# Shaping a minibinder's interface with RNA polymerase subunit sigma

The target is RNA polymerase subunit sigma from *Clostridium*, possibly a single domain of it.

Target sequence: MRNNKYIEALLYNYNRNKVDIKNMKLDLEVLENDYQGVGAIVYEERTQATNAFTSSVENEIIRRDEKIIKLRNDIRLKEIEVQKIDNIVESLSDKEQQFIRLKYFEKNTHNQISEKIDISFDYINEYRLKTLNKISRFILE

Starting binder sequence: DEERLLQFLQTDEGDELFDILINYGDPEDDNDDDSAEAAAIIRSYIDEFGFEDWDEFADAIISLVIEEYESQ

Backbone model:
């Protein structure tokens, strides 16, 4: 079923999402600092402004505000996605949590996992599917 | 080309590639004999779709799967 592929993709991408959030917050700081600088520019140029010049500056402020709002919303959506994964993982047993971390967050092969935790290589796929089915109840229901 | 890759991921062969990518990992890591055959398959698709390495290819596939599911 394609639902398990979606769940696996979300788990696989978990650490990248955390890095993306950090980088997006830095991008937001840059935009917010540029916004504060625009106010100083507008004040200085008003001594010589025409209607066309003033309108162009006002349009630039609006475009920057729209970028800031969009970036804030994008950050919140990614934070919510990460928090949902955190909540679901926390609801699992300690062994299930260790499996998810090894498999998807650390991206180990089944052979490497069987060396690190008490799950035989022949059982890993069955264990994976059982764990994914449990997770699907929390995401899809 | 990402559109070509997205269309491929909708096929049975694309589903199999996703399973290989998720379950067998980077082909340059040490693995069993099944992983060696999976590694050859992954390297062939990396070359076909014009990616530089496994990390770039895996990131693209994961992003496309998420975007496709969430667009429904």

All structures and binding effects described here are computed, not measured.

## The helical face and its neighboring loop

When D19Q and Y69I are applied to the starting binder, contact with the target should weaken greatly. Binder D19, in helix 2, lies near the like charge of target E8, while binder Y69, in helix 4, hydrogen-bonds to target N3 and rests against Y6. No reliable pose emerges afterward, so blaming the lost tyrosine is only an inference. The starting design remains the incumbent, the best so far.

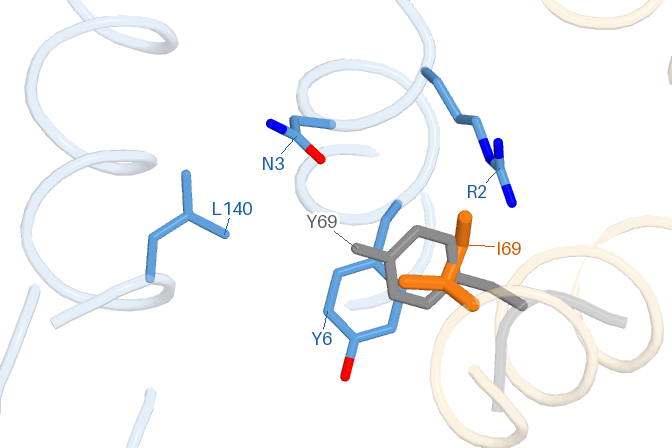
Y69I beside target R2, N3, Y6 and L140, with the old side chain gray, the new one orange and target residues blue. Here and below, any dashes link polar atoms that lie close in one sampled model; the discussion ignores those that don't recur across predictions.

The short verdict on I62M is better predicted binding. In helix 4, isoleucine meets target A9, Y12 and N13, and methionine keeps the first two. Binder I22, A58 and I66 gain packing against target E8, Y12 and Y6, respectively, suggesting that an unbranched side chain lets the helices settle. This design becomes the incumbent.

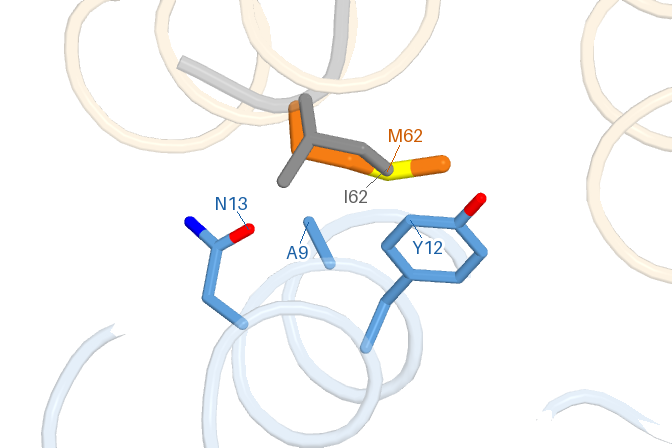
I62M with target A9, Y12 and N13.

When D29E is modeled, the complex is essentially unaffected. This loop aspartate has no stable partner, and the longer glutamate only grazes target Q112. The incumbent stands.

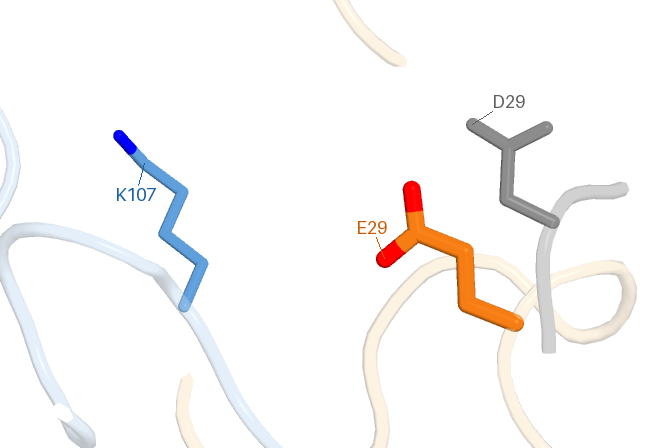
D29E with target K107.

The pair I22S and Y69G is classed as strongly reducing predicted affinity. In helix 2, serine keeps the backbone hydrogen bond to target K103 but gives up packing against E8, Y12 and Y104. Glycine scarcely reaches target Y6, where tyrosine covers N3, Y6 and L140. Either loss of buried surface could be responsible, and neither replacement is kept.

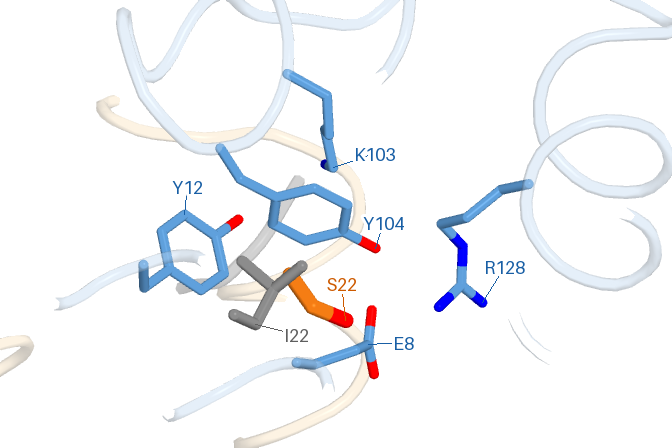
I22S with target E8, Y12, K103 and Y104.

## Polar margins and outlying positions

For this binder, Y24N with D59Y is predicted to help binding. Loop residue Y24 has no lasting contact, whereas asparagine lies against target K107 and hydrogen-bonds to its backbone. In helix 4, Y59 gives up aspartate's salt bridge to target R16, but packs against N13 and R16 and hydrogen-bonds to N17 and K78.

The pose also shifts: binder E56 takes over the bridge to target R16, binder S63 bonds to target N13, and binder D26 meets target T109. Credit cannot be divided between the replacements, and both enter the incumbent.

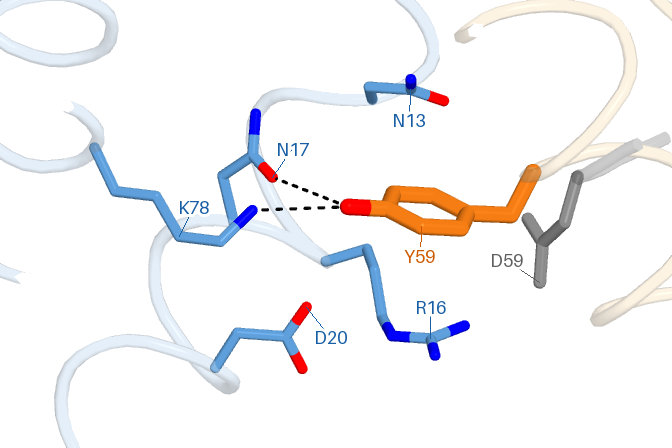
D59Y with target N13, R16, N17, D20 and K78.

With N24T and I66R, binding holds steady in the model. Threonine loses the hydrogen bond to target K107. Arginine, in helix 4, loses target A9 but retains Y6 and L10, presumably through its aliphatic stem, and forms a salt bridge with E81. Gains and losses may cancel, and the incumbent is unchanged.

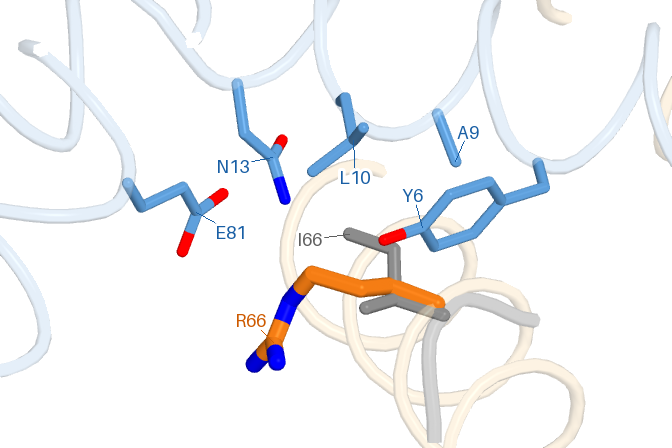
I66R with target Y6, A9, L10 and E81.

When L17V and S35A are applied, binding is expected to strengthen. Neither position, in helices 2 and 3 respectively, steadily touches the target before or after, so contacts do not explain the gain. Alanine's preference for helices may contribute. Both replacements are carried forward.

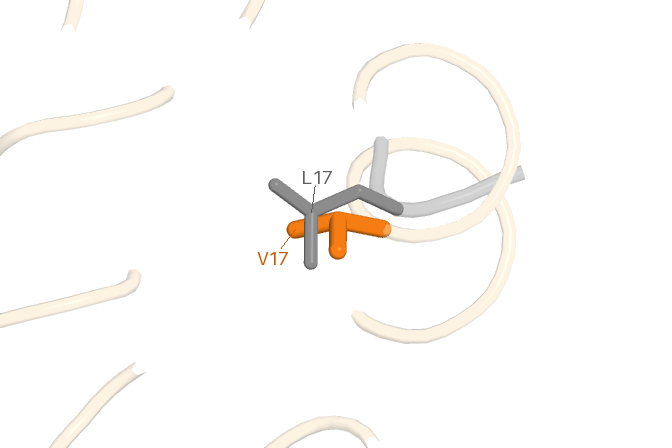
L17V, with no target residue near enough to draw.

For A58E with Y69I, the forecast is worse binding. In helix 4, position 58 trades packing against target Y12 for a salt bridge to K107. Binder I69 still meets target Y6 but loses N3, having no hydroxyl to offer, and binder I22 loses target Y104. The new bridge apparently cannot compensate, and the incumbent stays.

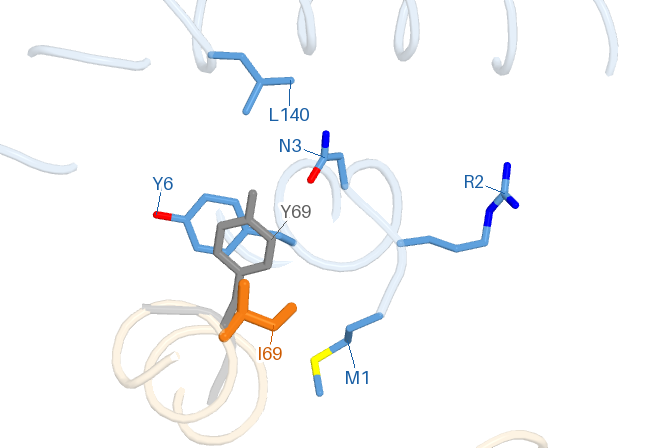
Y69I with target R2, N3, Y6 and L140.

Modeling E28T leaves the complex about as stable as before. The loop glutamate merely brushes target F121, and threonine finds no steady partner, so little seems at stake. The replacement is not adopted.

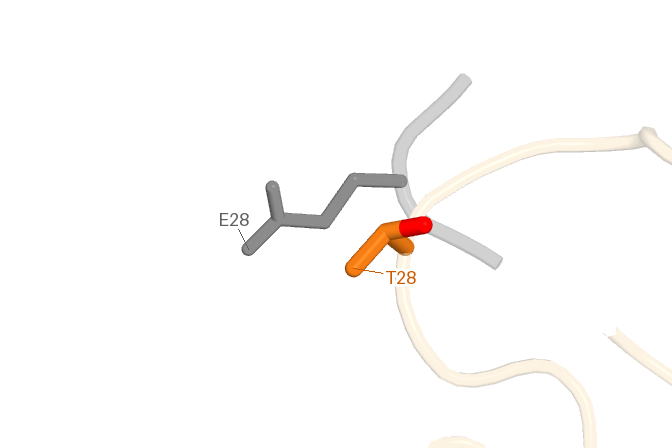
E28T, with no target residue within drawing range.

## Side-chain fit along helices 2 and 4

Together, F18V and N23Q are classed as lowering predicted affinity. In helix 2, valine retains only a trace of phenylalanine's packing against target K5, and the longer glutamine loses asparagine's hydrogen bond to target K103. Binder I22 and V65 also shed packing, although binder D19 gains a salt bridge to target K5. The fit appears to loosen broadly, and the design is set aside.

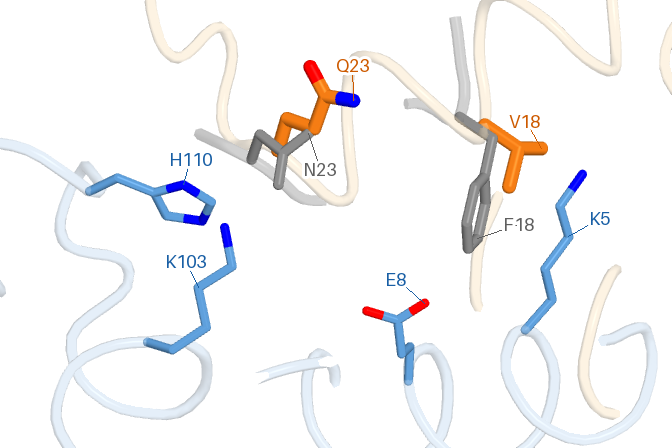
N23Q and F18V with target K5, E8, K103 and H110.

In this binder, I66Y with Q72Y is predicted to hinder binding. Binder Y66 keeps target Y6 and L10 but exchanges A9 for E81, and binder E70 loses its hydrogen bond and packing with target Y6. Terminal position 72 only skims target R2 in either form, so the bulky ring at 66 is the likelier cause. Neither is retained.

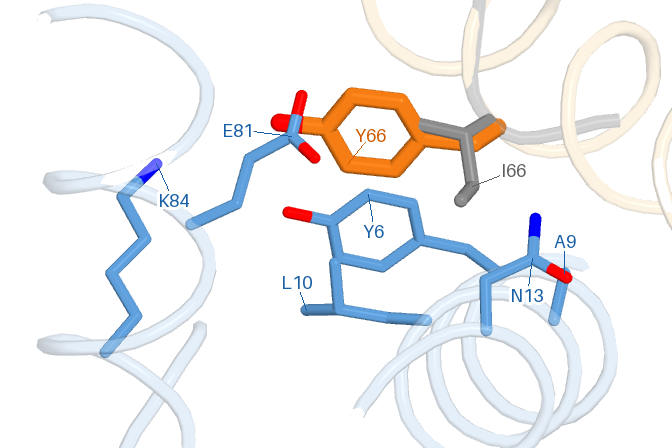
I66Y with target Y6, A9, L10 and E81.

With D26P and M62V, modeled binding drops. Proline removes the loop's contact with target T109. Valine touches target A9, Y12 and N13, as the original isoleucine does, hinting that β-branching suits this site less well. The bridge from binder E56 to target R16 also disappears, as do bonds from binder Y59 to target N17 and D20. The incumbent holds.

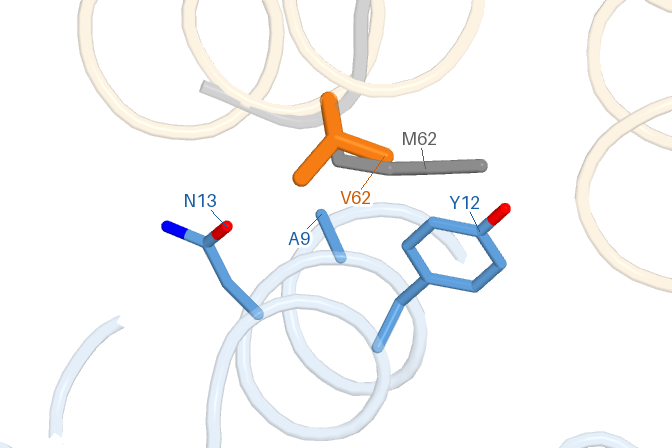
M62V with target A9, Y12 and N13.

When I66Y and Y69L are applied, binding is expected to weaken. Binder Y66 again trades target A9 for E81, while leucine lies against target K5 and Y6 but cannot hydrogen-bond to N3. An aromatic ring one turn earlier seems a poor substitute for the one at 69, and the pair is dropped.

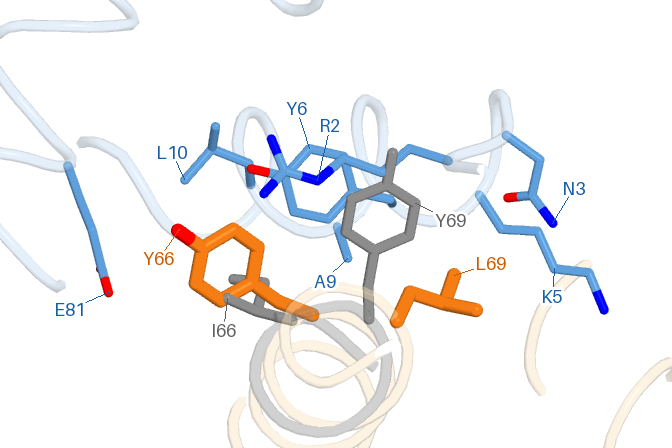
I66Y and Y69L with target N3, K5, Y6, A9, L10 and E81.

## Around target Y12, R16 and K107

In short, Y59W brings no appreciable change in predicted binding. Tryptophan lies against target N13, R16 and N17 without tyrosine's hydrogen bonds to N17, D20 and K78. This single replacement suggests that those bonds are dispensable when a large ring covers the site. The incumbent keeps Y59.

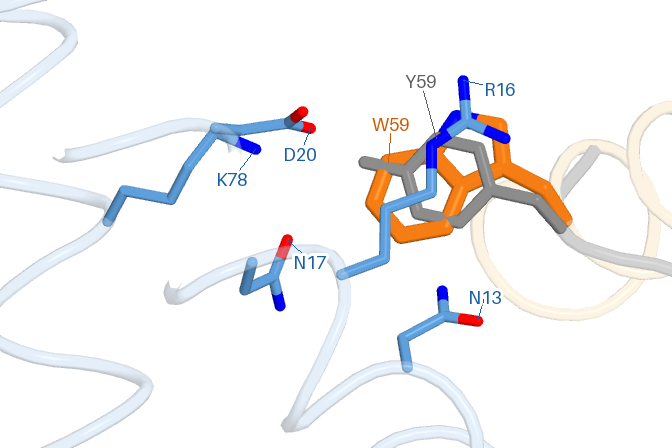
Y59W with target N13, R16, N17, D20 and K78.

When N23D and A58Y are modeled, the complex is severely destabilized. Despite its complementary charge, aspartate loses the hydrogen bond to target K103 and only grazes that residue, N125 and R128. Binder Y58 still meets target Y12, but binder I22 loses target Y104 and binder N24 loses target K107. The larger ring may wedge these neighbors away. Both replacements are discarded.

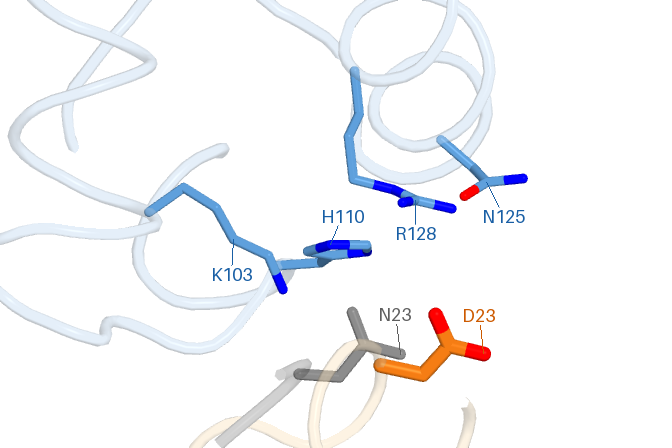
N23D with target K103, H110, N125 and R128.

The combination of A58L and Q72L is classed as sharply reducing predicted affinity. Binder L58 reaches target K107 as well as Y12, while binder L72 loses a marginal contact with target R2. Binder N23 and N24 lose their hydrogen bonds to target K103 and K107, and new bonds to target T109, H110 and Q112 apparently fail to compensate. Crowding at 58 is again plausible, though not isolated. The incumbent remains.

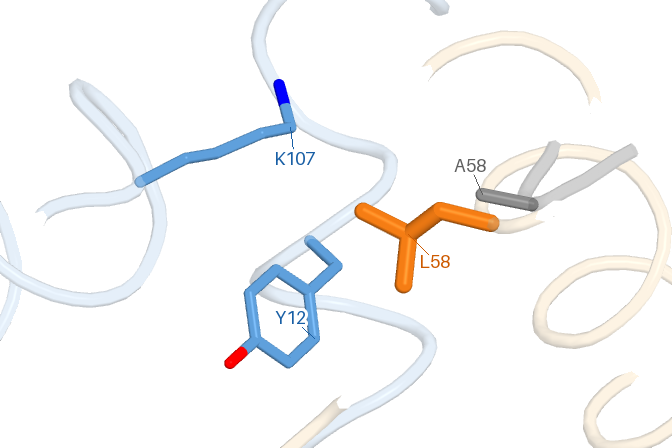
A58L with target Y12 and K107.

## The assembled interface

The best design overall carries L17V, Y24N, S35A, D59Y and I62M, and is predicted to bind far better than the start.

Final sequence: DEERLLQFLQTDEGDEVFDILINNGDPEDDNDDDAAEAAAIIRSYIDEFGFEDWDEFAYAIMSLVIEEYESQ

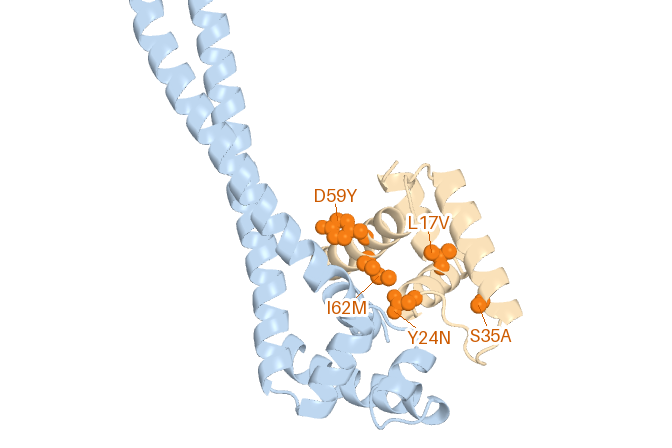
The final complex, with the target pale blue, the binder pale orange and side chains that differ from the start as orange spheres.

The predictions favor a binder whose helix 4 lays nonpolar side chains along target Y6, A9, L10 and Y12. Flexible methionine at binder position 62 is the only gain isolated by a single replacement. Isoleucine suits position 66, with arginine possibly tolerated, and tyrosine at 69 serves both target N3 and Y6. At binder position 59, either tyrosine or tryptophan can cover target N13 and R16, while binder E56 supplies the countercharge.

On helix 2 and the following loop, the favored binder keeps hydrophobic F18 and I22, with asparagines at 23 and 24 hydrogen-bonding around target K103 and K107. Binder V17 and A35 help as a pair for reasons the contacts leave open, and the replacements at 28 and 29 make little difference.

The predictions disfavor enlarging binder A58, removing the ring of Y69, placing tyrosine at 66, shrinking F18 or I22, exchanging N23 for glutamine or aspartate, and combining P26 with V62. All these cautions rest on paired replacements, so the recurring ones, especially at 58 and 69, carry the most weight.